Designing a minibinder against chromate resistance protein ChrB

The target is chromate resistance protein ChrB from Gammaproteobacteria.

Target sequence: MNWLVLILSLPTENATVRQRAWRSVKAAGAAALRDGVYVLPAAAERRAVLEAVAADVTGGGGVAHLLIAQTTDEAPYQALFDRSRDYTELLADATQLRESLSDTTPSEALKRTRKLRKAFESIAAIDFFPGEARRQAEDTLAELEMACARLQAPDEPGFVAGTIQRLRTADYQGRLWATRQRPWVDRLASAWL

Starting binder sequence: SSLDEIAKEFLKAIDKAIKNGDKNFVFDKDGLSKEELAELIEFLADTLSKEEFKIAMKALFGN

Predicted structure:
């Protein structure tokens, strides 16, 4: 398969351009190989994003190289995009809410369920190699959404218990937390308190 | 102030500290939540050289 490789070099004093470029590449789901070097599985929309970042960096006085490359071993690069930890955390949160529904108001259950759906969509948007973890998280979330919908309108005319149009939010929030390649960062941030 | 503004100010401060040889540079992180601090550290890890990152971590967490 083809990979996009973006190589950026910016002087430290170009803080605005650096920060903007970083947000753009992380929002696209890119993985950092080292300082200023990002990889992403090739697709037309992803290439367009990285071309825009390269132009922004060059316009800000930096250097940008965008390469299309193939590897002899795909496994190490695909592993950089493993979202299993994020799906596992989401699954745990969904399971906890599902188990506490009897003690949760319908309004609060709906609010928390919608937040979990948005989180799932954000992880899925940058999950380029989906597998079992995604399927399990989606199945659990779908079950939670159905249970939550029963709480909202159990007596509504025309409502059939256990039958519901799935609440589909196409809304994607670009600030996904699956960008944490380095789990030690969360431990360090927590420890300083 | 927003995390984006804090990150920009920190980069400017790091650049100044490097140019002046200020090994004892300290950056005030007290206004950041745990989530904001984690995001800042990830930004620094992705964008700074190894040597710049060491300076940044010392500035945030000290000795």
């Amino acid at each position: 398969m083809n990979w996009l490789v973006l190589i950026l070099s910016l002087p430290t004093e170009n803080a605005t351009v650096r920060q903007r470029a970083w947000r753009s590449v992380k929002a696209a789901g890119a993985a950092a190989l080292r300082d200023g070097v990002y990889v992403l599985p090739a697709a037309a929309e992803r290439r367009a994003v990285l071309e825009a970042v390269a132009a922004d960096v060059t316009g800000g006085g930096g250097v940008a190289h965008l390469l299309i490359a193939q590897t002899t071993d795909e496994a190490p690069y695909q592993a950089l995009f493993d979202r299993s930890r994020d799906y596992t955390e989401l699954l745990a949160d969904a399971t906890q809410l599902r188990e506490s529904l009897s003690d949760t108001t319908p309004s609060e259950a709906l609010k928390r369920t919608r937040k979990l759906r948005k989180a799932f969509e954000s992880i899925a948007a940058i999950d380029f190699f989906p597998g079992e973890a995604r399927r399990q998280a989606e199945d659990t979330l779908a079950e939670l959404e159905m249970a939550c919908a029963r709480l909202q309108a159990p007596d509504e005319p025309g409502f059939v218990a256990g039958t519901i149009q799935r609440l589909r939010t196409a809304d994607y929030q670009g600030r996904l937390w699956a960008t944490r390649q380095r789990p030690w960062v969360d431990r360090l941030a927590s420890a300083w308190l | 102030s927003s995390l984006d503004e804090i990150a920009k100010e920190f980069l400017k401060a790091i650049d100044k500290a490097i140019k002046n040889g200020d090994k004892n540079f300290v950056f005030d992180k007290d206004g950041l939540s745990k989530e904001e601090l984690a995001e800042l550290i990830e930004f620094l890890a992705d964008t700074l050289s190894k040597e710049e990152f060491k300076i940044a971590m010392k500035a945030l967490f000290g000795n």

Every structure and outcome described here comes from computer prediction, and none has been checked by experiment.

1. Q: What happens when K34N and E42Q are made together in the binder's second helix? A: Predicted affinity falls sharply. Binder K34 lies against target S190 and L193, whereas N34 finds no lasting partner. Binder E42 touches target W22 and R180 and forms a salt bridge with R182, but the neutral Q42 keeps only W22. The binder also shifts, losing contacts with target V185, A189 and W192. The missing charges may matter, though neither mutation is tested alone. The starting design remains the running best.

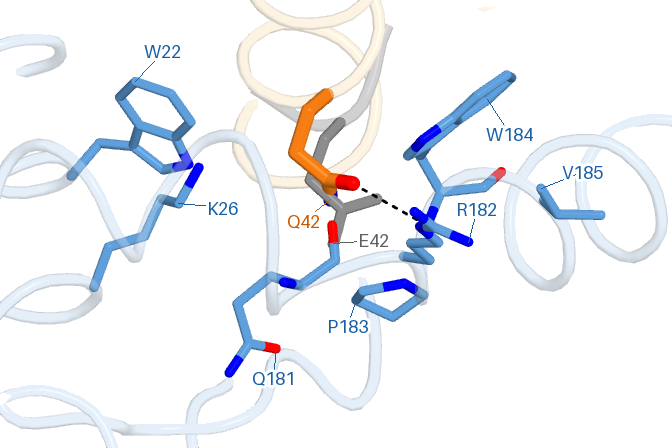
E42Q near target W22, K26 and R182, with the old side chain in gray, the new one in orange and target residues in blue. Here and below, any dashes link polar atoms that lie close in one sampled model; some don't hold up in repeat predictions, and the text doesn't count them.

2. Q: How does the binder fare with K29L in a loop and T47S in the second helix? A: The pair is predicted to destabilize the complex severely. In the running best, binder K29 rests on target W192, while T47 touches target W22 and has a backbone hydrogen bond to R18. Serine keeps threonine's hydroxyl but lacks its methyl group, and leucine removes a charge. The candidate cannot be placed reliably on the target, so its contacts cannot show which change matters. Both are dropped.

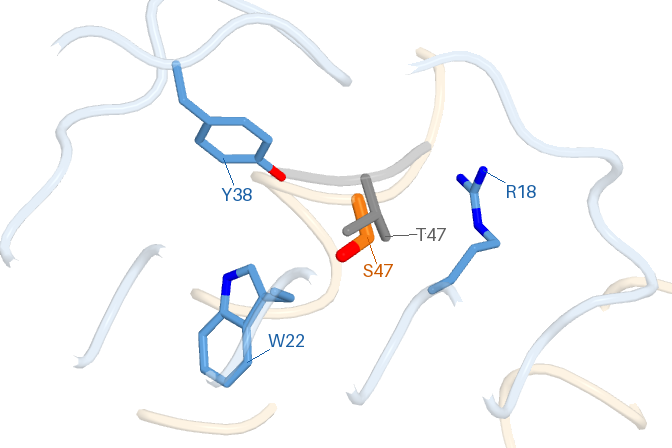
T47S beside target R18, W22 and Y38.

3. Q: What about E35L in the second helix, with S49F in the loop that follows? A: Computed binding goes down steeply. Binder E35 only grazes target R180, and binder S49 only grazes target D35. Both mutations put hydrophobic side chains next to charged target residues, which may be a poor match. However, no dependable binding arrangement emerges, and such faint original contacts do not explain so large a loss. The running best is unchanged.

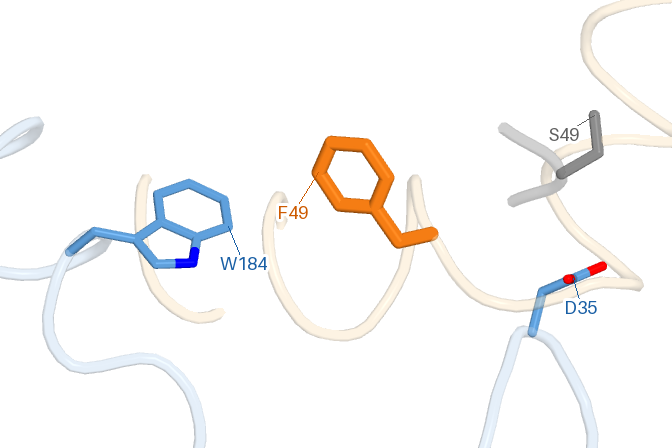
S49F, overlaid on the earlier design's pose, near target D35 and W184.

4. Q: What does D46Y, in the second helix, do by itself? A: It is computed to be highly unfavorable. Binder D46 hydrogen-bonds to target W22, sits against W22 and A32, and forms salt bridges with K26 and R182. Its backbone also hydrogen-bonds to that of target G36. With tyrosine here, the model finds no convincing way to dock the binder. A large neutral ring cannot form those salt bridges and may crowd the site, so the likely reasons are charge and fit. D46 stays.

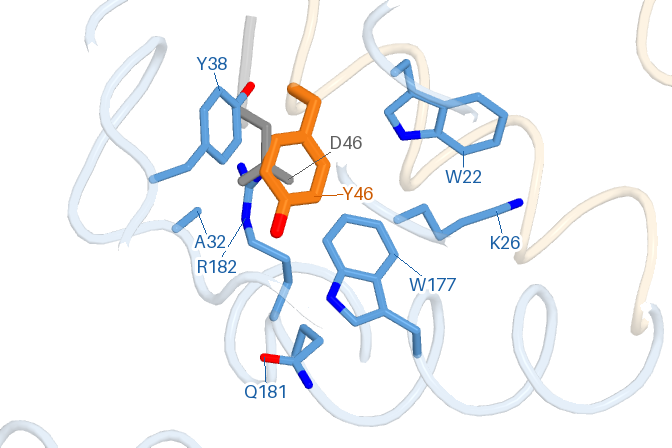
D46Y among target W22, K26, A32 and R182.

5. Q: Does F10I, in the first helix, make a difference? A: Predicted affinity is about the same. Neither phenylalanine nor isoleucine at binder position 10 makes regular contact with the target, and both are hydrophobic. Elsewhere, binder D4 loses its hydrogen bond and packing with target Q19, and binder E42 loses its salt bridge with target R182. Those interactions therefore seem dispensable in this setting. The mutation is not carried forward.

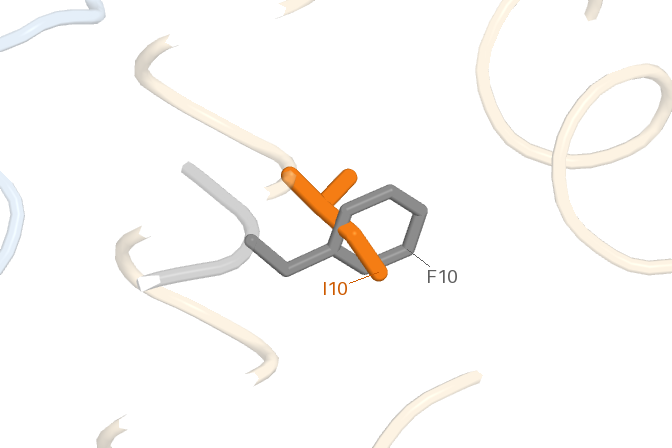
F10I, with no target residue close enough to be drawn.

6. Q: What follows from D46E? A: Computed binding holds roughly level. Binder E46 keeps the hydrogen bond to target W22, the salt bridge with K26, the contact with A32 and the backbone link to G36. It gives up packing against W22 and the R182 salt bridge, and adds a backbone hydrogen bond to Y38. Binder contacts with target A189, S190 and W192 also fade. Set beside D46Y, this suggests that an acidic group matters here more than its exact reach. The running best keeps D46.

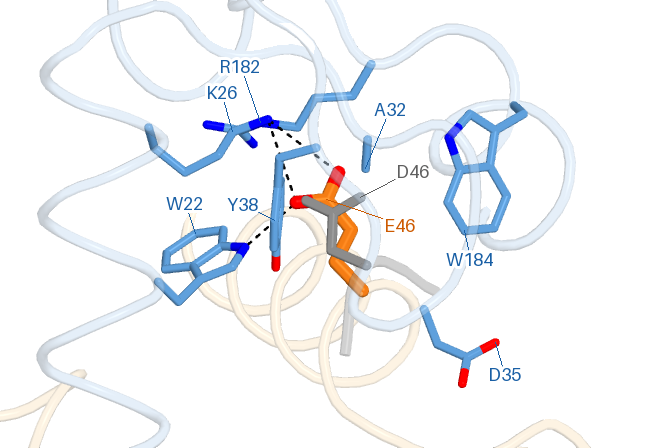
D46E with target W22, K26, A32, Y38 and R182.

7. Q: How does L11Y in the first helix combine with D46S? A: This candidate is predicted to weaken binding greatly. Binder L11 normally nestles against target A15 and R18, where tyrosine would need more room. Serine at binder position 46 is small but uncharged, so it cannot replace the salt bridges to target K26 and R182. No trustworthy bound structure results. That fits a need for an acid at 46, although L11Y could also be responsible. Neither mutation is kept.

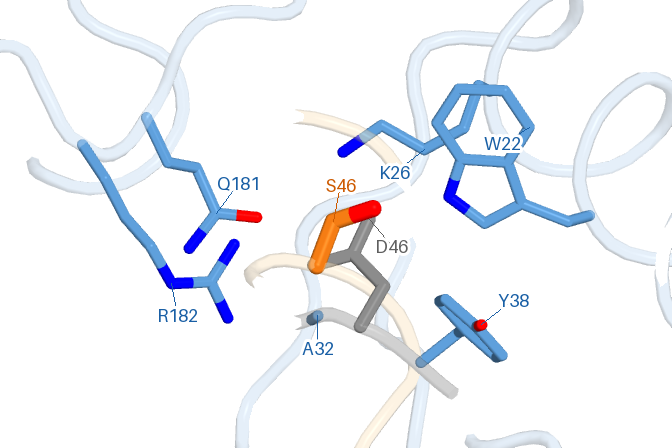
D46S, overlaid on the earlier design's pose, near target W22, K26 and R182.

8. Q: What is the effect of I6V in the first helix, E35D in the second and S49P in the loop after it? A: Predicted affinity rises. Binder position 6 stays out of steady contact, position 35 still just brushes target R180, and position 49 just brushes target D35. The contacts thus do not account for the gain. Proline may stiffen the loop, and aspartate preserves the negative charge at 35, but no mutation can be credited individually. This candidate becomes the running best with all three.

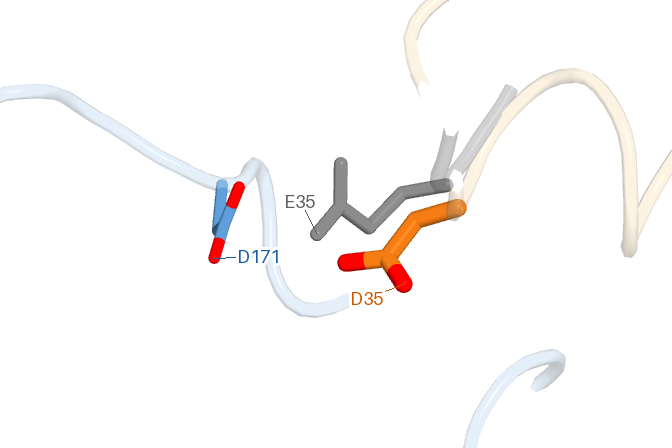
E35D near target D171.

9. Q: What comes of K8V in the first helix together with K23D in a loop? A: The pair is predicted to stabilize the complex. Binder K8 lies against target A15 and T16, and V8 keeps both while also meeting Q19. Binder position 23 has no consistent partner before or after. Meanwhile, binder E42 loses a hydrogen bond to the backbone of target Q181, and binder F43 loses touch with target R18. A compact hydrophobic side chain may suit this target helix, though the lower positive charge could also help near its arginines. Both mutations join the running best.

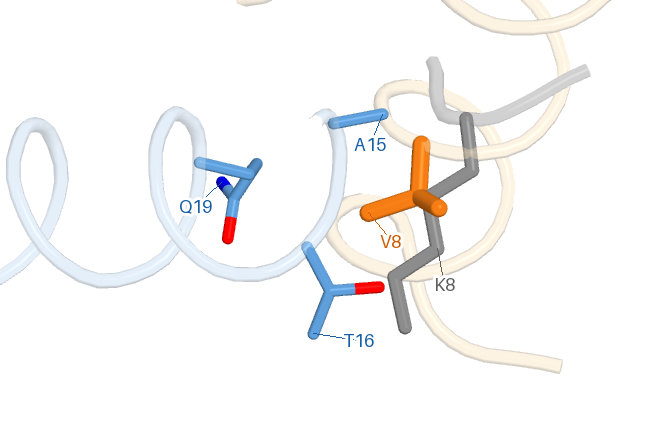
K8V against target A15, T16 and Q19.

10. Q: How does D46F behave on this updated binder? A: Computed binding goes down drastically. Phenylalanine offers no side-chain partner for the hydrogen bond to target W22 or the salt bridges to K26 and R182, and the binder's position becomes uncertain. An aromatic ring might seem a natural neighbor for tryptophan, but the variants at 46 all fit the view that this site favors a carboxylate. D46 is retained.

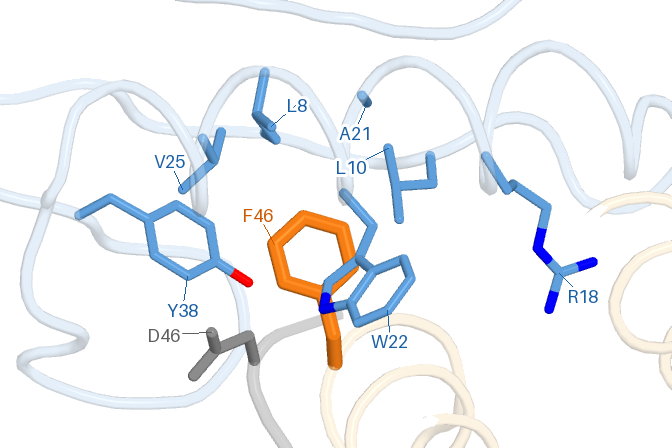
D46F with target R18, A21, W22, V25 and Y38.

11. Q: What does A7M do in the first helix? A: It is predicted to strengthen binding. Binder A7 scarcely reaches target Q19, whereas M7 lies against both Q19 and W22. Binder K12 also gains contact with target A15, and binder P49 with target D35, while binder E39 and T47 lose packing with target W22 and R18, respectively. Because the mutation comes alone, the gain belongs to it, probably because the long, flexible side chain fills space that alanine leaves open. M7 enters the running best.

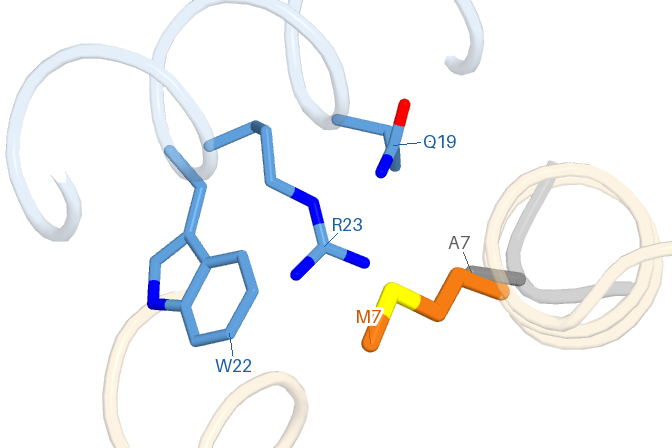
A7M beside target Q19, W22 and R23.

12. Q: What happens with K19E, also in the first helix? A: Predicted affinity falls a long way. Binder K19 makes only glancing contact with target T12, yet with glutamate the model cannot settle on a bound structure. That slight contact does not explain the result. Losing the positive charge might matter near target E13, or might disturb the binder's own helix. The running best keeps K19.

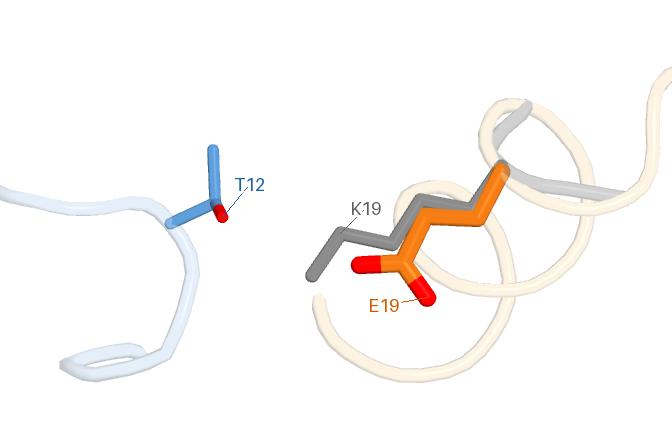
K19E, overlaid on the earlier design's pose, near target T12.

13. Q: How do M7Y and E42D fare together? A: They are computed to be strongly unfavorable. Binder Y7 keeps contact with target Q19 but loses the one M7 makes with W22. Binder E42, which in the running best forms a salt bridge with target K26, becomes a shorter aspartate that touches only W22. Binder D15 also loses a hydrogen bond to target T12 and sits near the like-charged E13. Binder K12 leaves target A15, while T47 regains target R18. A rigid ring at 7 or insufficient reach at 42 could be the cause, and both mutations are discarded.

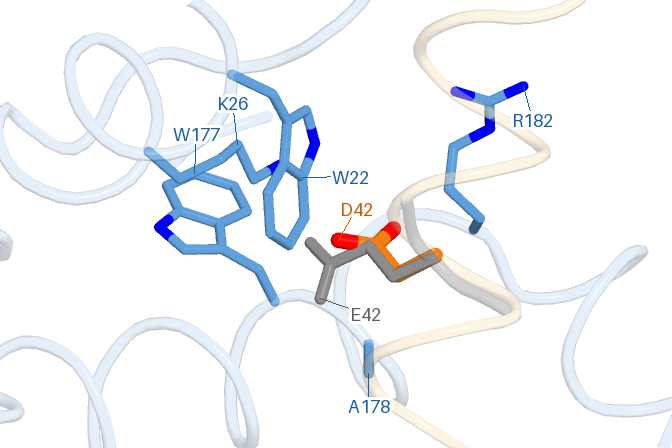
E42D near target W22, K26 and R182, with the old binder overlaid on the new pose.

14. Q: What about L3I and V8I in the first helix, plus N24S in a loop? A: Computed binding is essentially unchanged. Binder position 3 still only skims target R23, and position 24 has no regular contact. Binder I8 keeps target A15 and Q19 and adds T16, which V8 no longer touches in the running best. Binder E42 regains its hydrogen bond to the backbone of target Q181. The swaps appear tolerated as a group, but extra contacts need not bring a gain. None is carried forward.

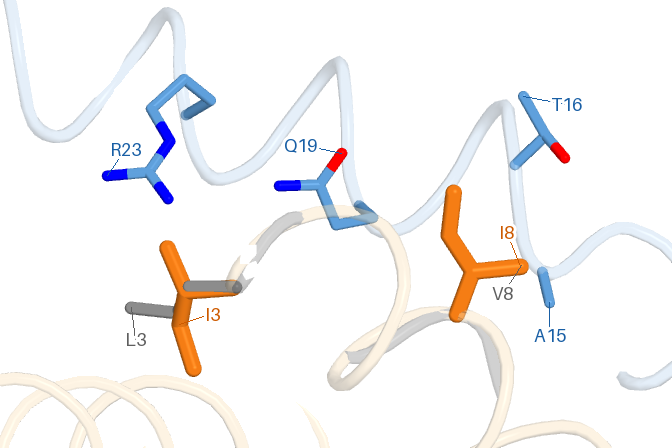
V8I and L3I near target A15, T16, Q19 and R23, with the old binder overlaid on the new pose.

15. Q: What is the result of pairing K19H with E42V? A: The pair is predicted to destabilize the complex heavily. Binder E42 rests on target W22 and pairs with K26, a salt bridge valine cannot make. Histidine at binder position 19, on the fringe of target T12, is shorter than lysine and mostly neutral. No credible docking emerges, so the effects cannot be separated. The running best stands.

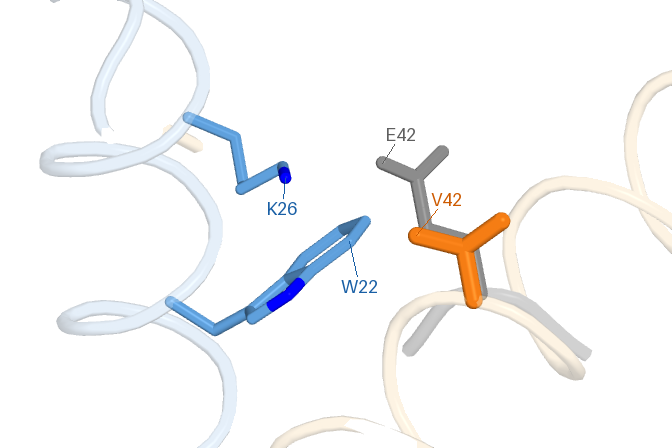
E42V, overlaid on the earlier design's pose, near target W22 and K26.

The best design overall is candidate 11, which carries I6V, A7M, K8V, K23D, E35D and S49P. Its interface is modelled with confidence, and its predicted binding is far stronger than that of the starting design.

Final binder sequence: SSLDEVMVEFLKAIDKAIKNGDDNFVFDKDGLSKDELAELIEFLADTLPKEEFKIAMKALFGN

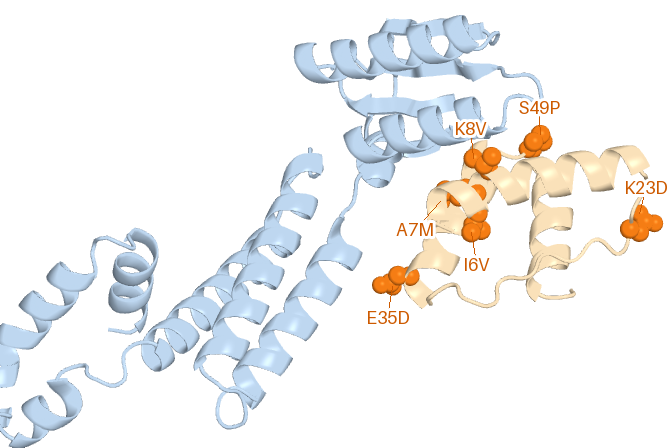
The whole final complex, with the target in pale blue, the binder in pale orange and side chains that differ from the start as orange spheres.

The predictions favor a binder that covers the target helix running from A15 to K26, centered on W22. Hydrophobic side chains at binder positions 7, 8, 11 and 43 lie against target A15, R18, Q19 and W22, with binder T47 also touching W22. Methionine at 7 is the one improvement shown in isolation, and valine or isoleucine appears suitable at 8. At the edges, binder D15 hydrogen-bonds to target T12, and binder P49 rests on target D35. The starting contacts with target residues 180 to 193 are absent from the final interface.

Acidic binder residues meet the target's positive charges, with D4 and E39 pairing with R23, and E42 and D46 with K26. The evidence is clearest at 46, where aspartate or glutamate also hydrogen-bonds to target W22. The predictions favor keeping glutamate at 42, though it is only ever changed alongside another residue, and lysine at 19, though its contacts do not show why. They disfavor aromatic rings at 46 and glutamate at 19. On weaker evidence from combined mutations, they also disfavor tyrosine at 7 or 11, serine at 46 or 47, and large hydrophobic side chains at 35 and 49.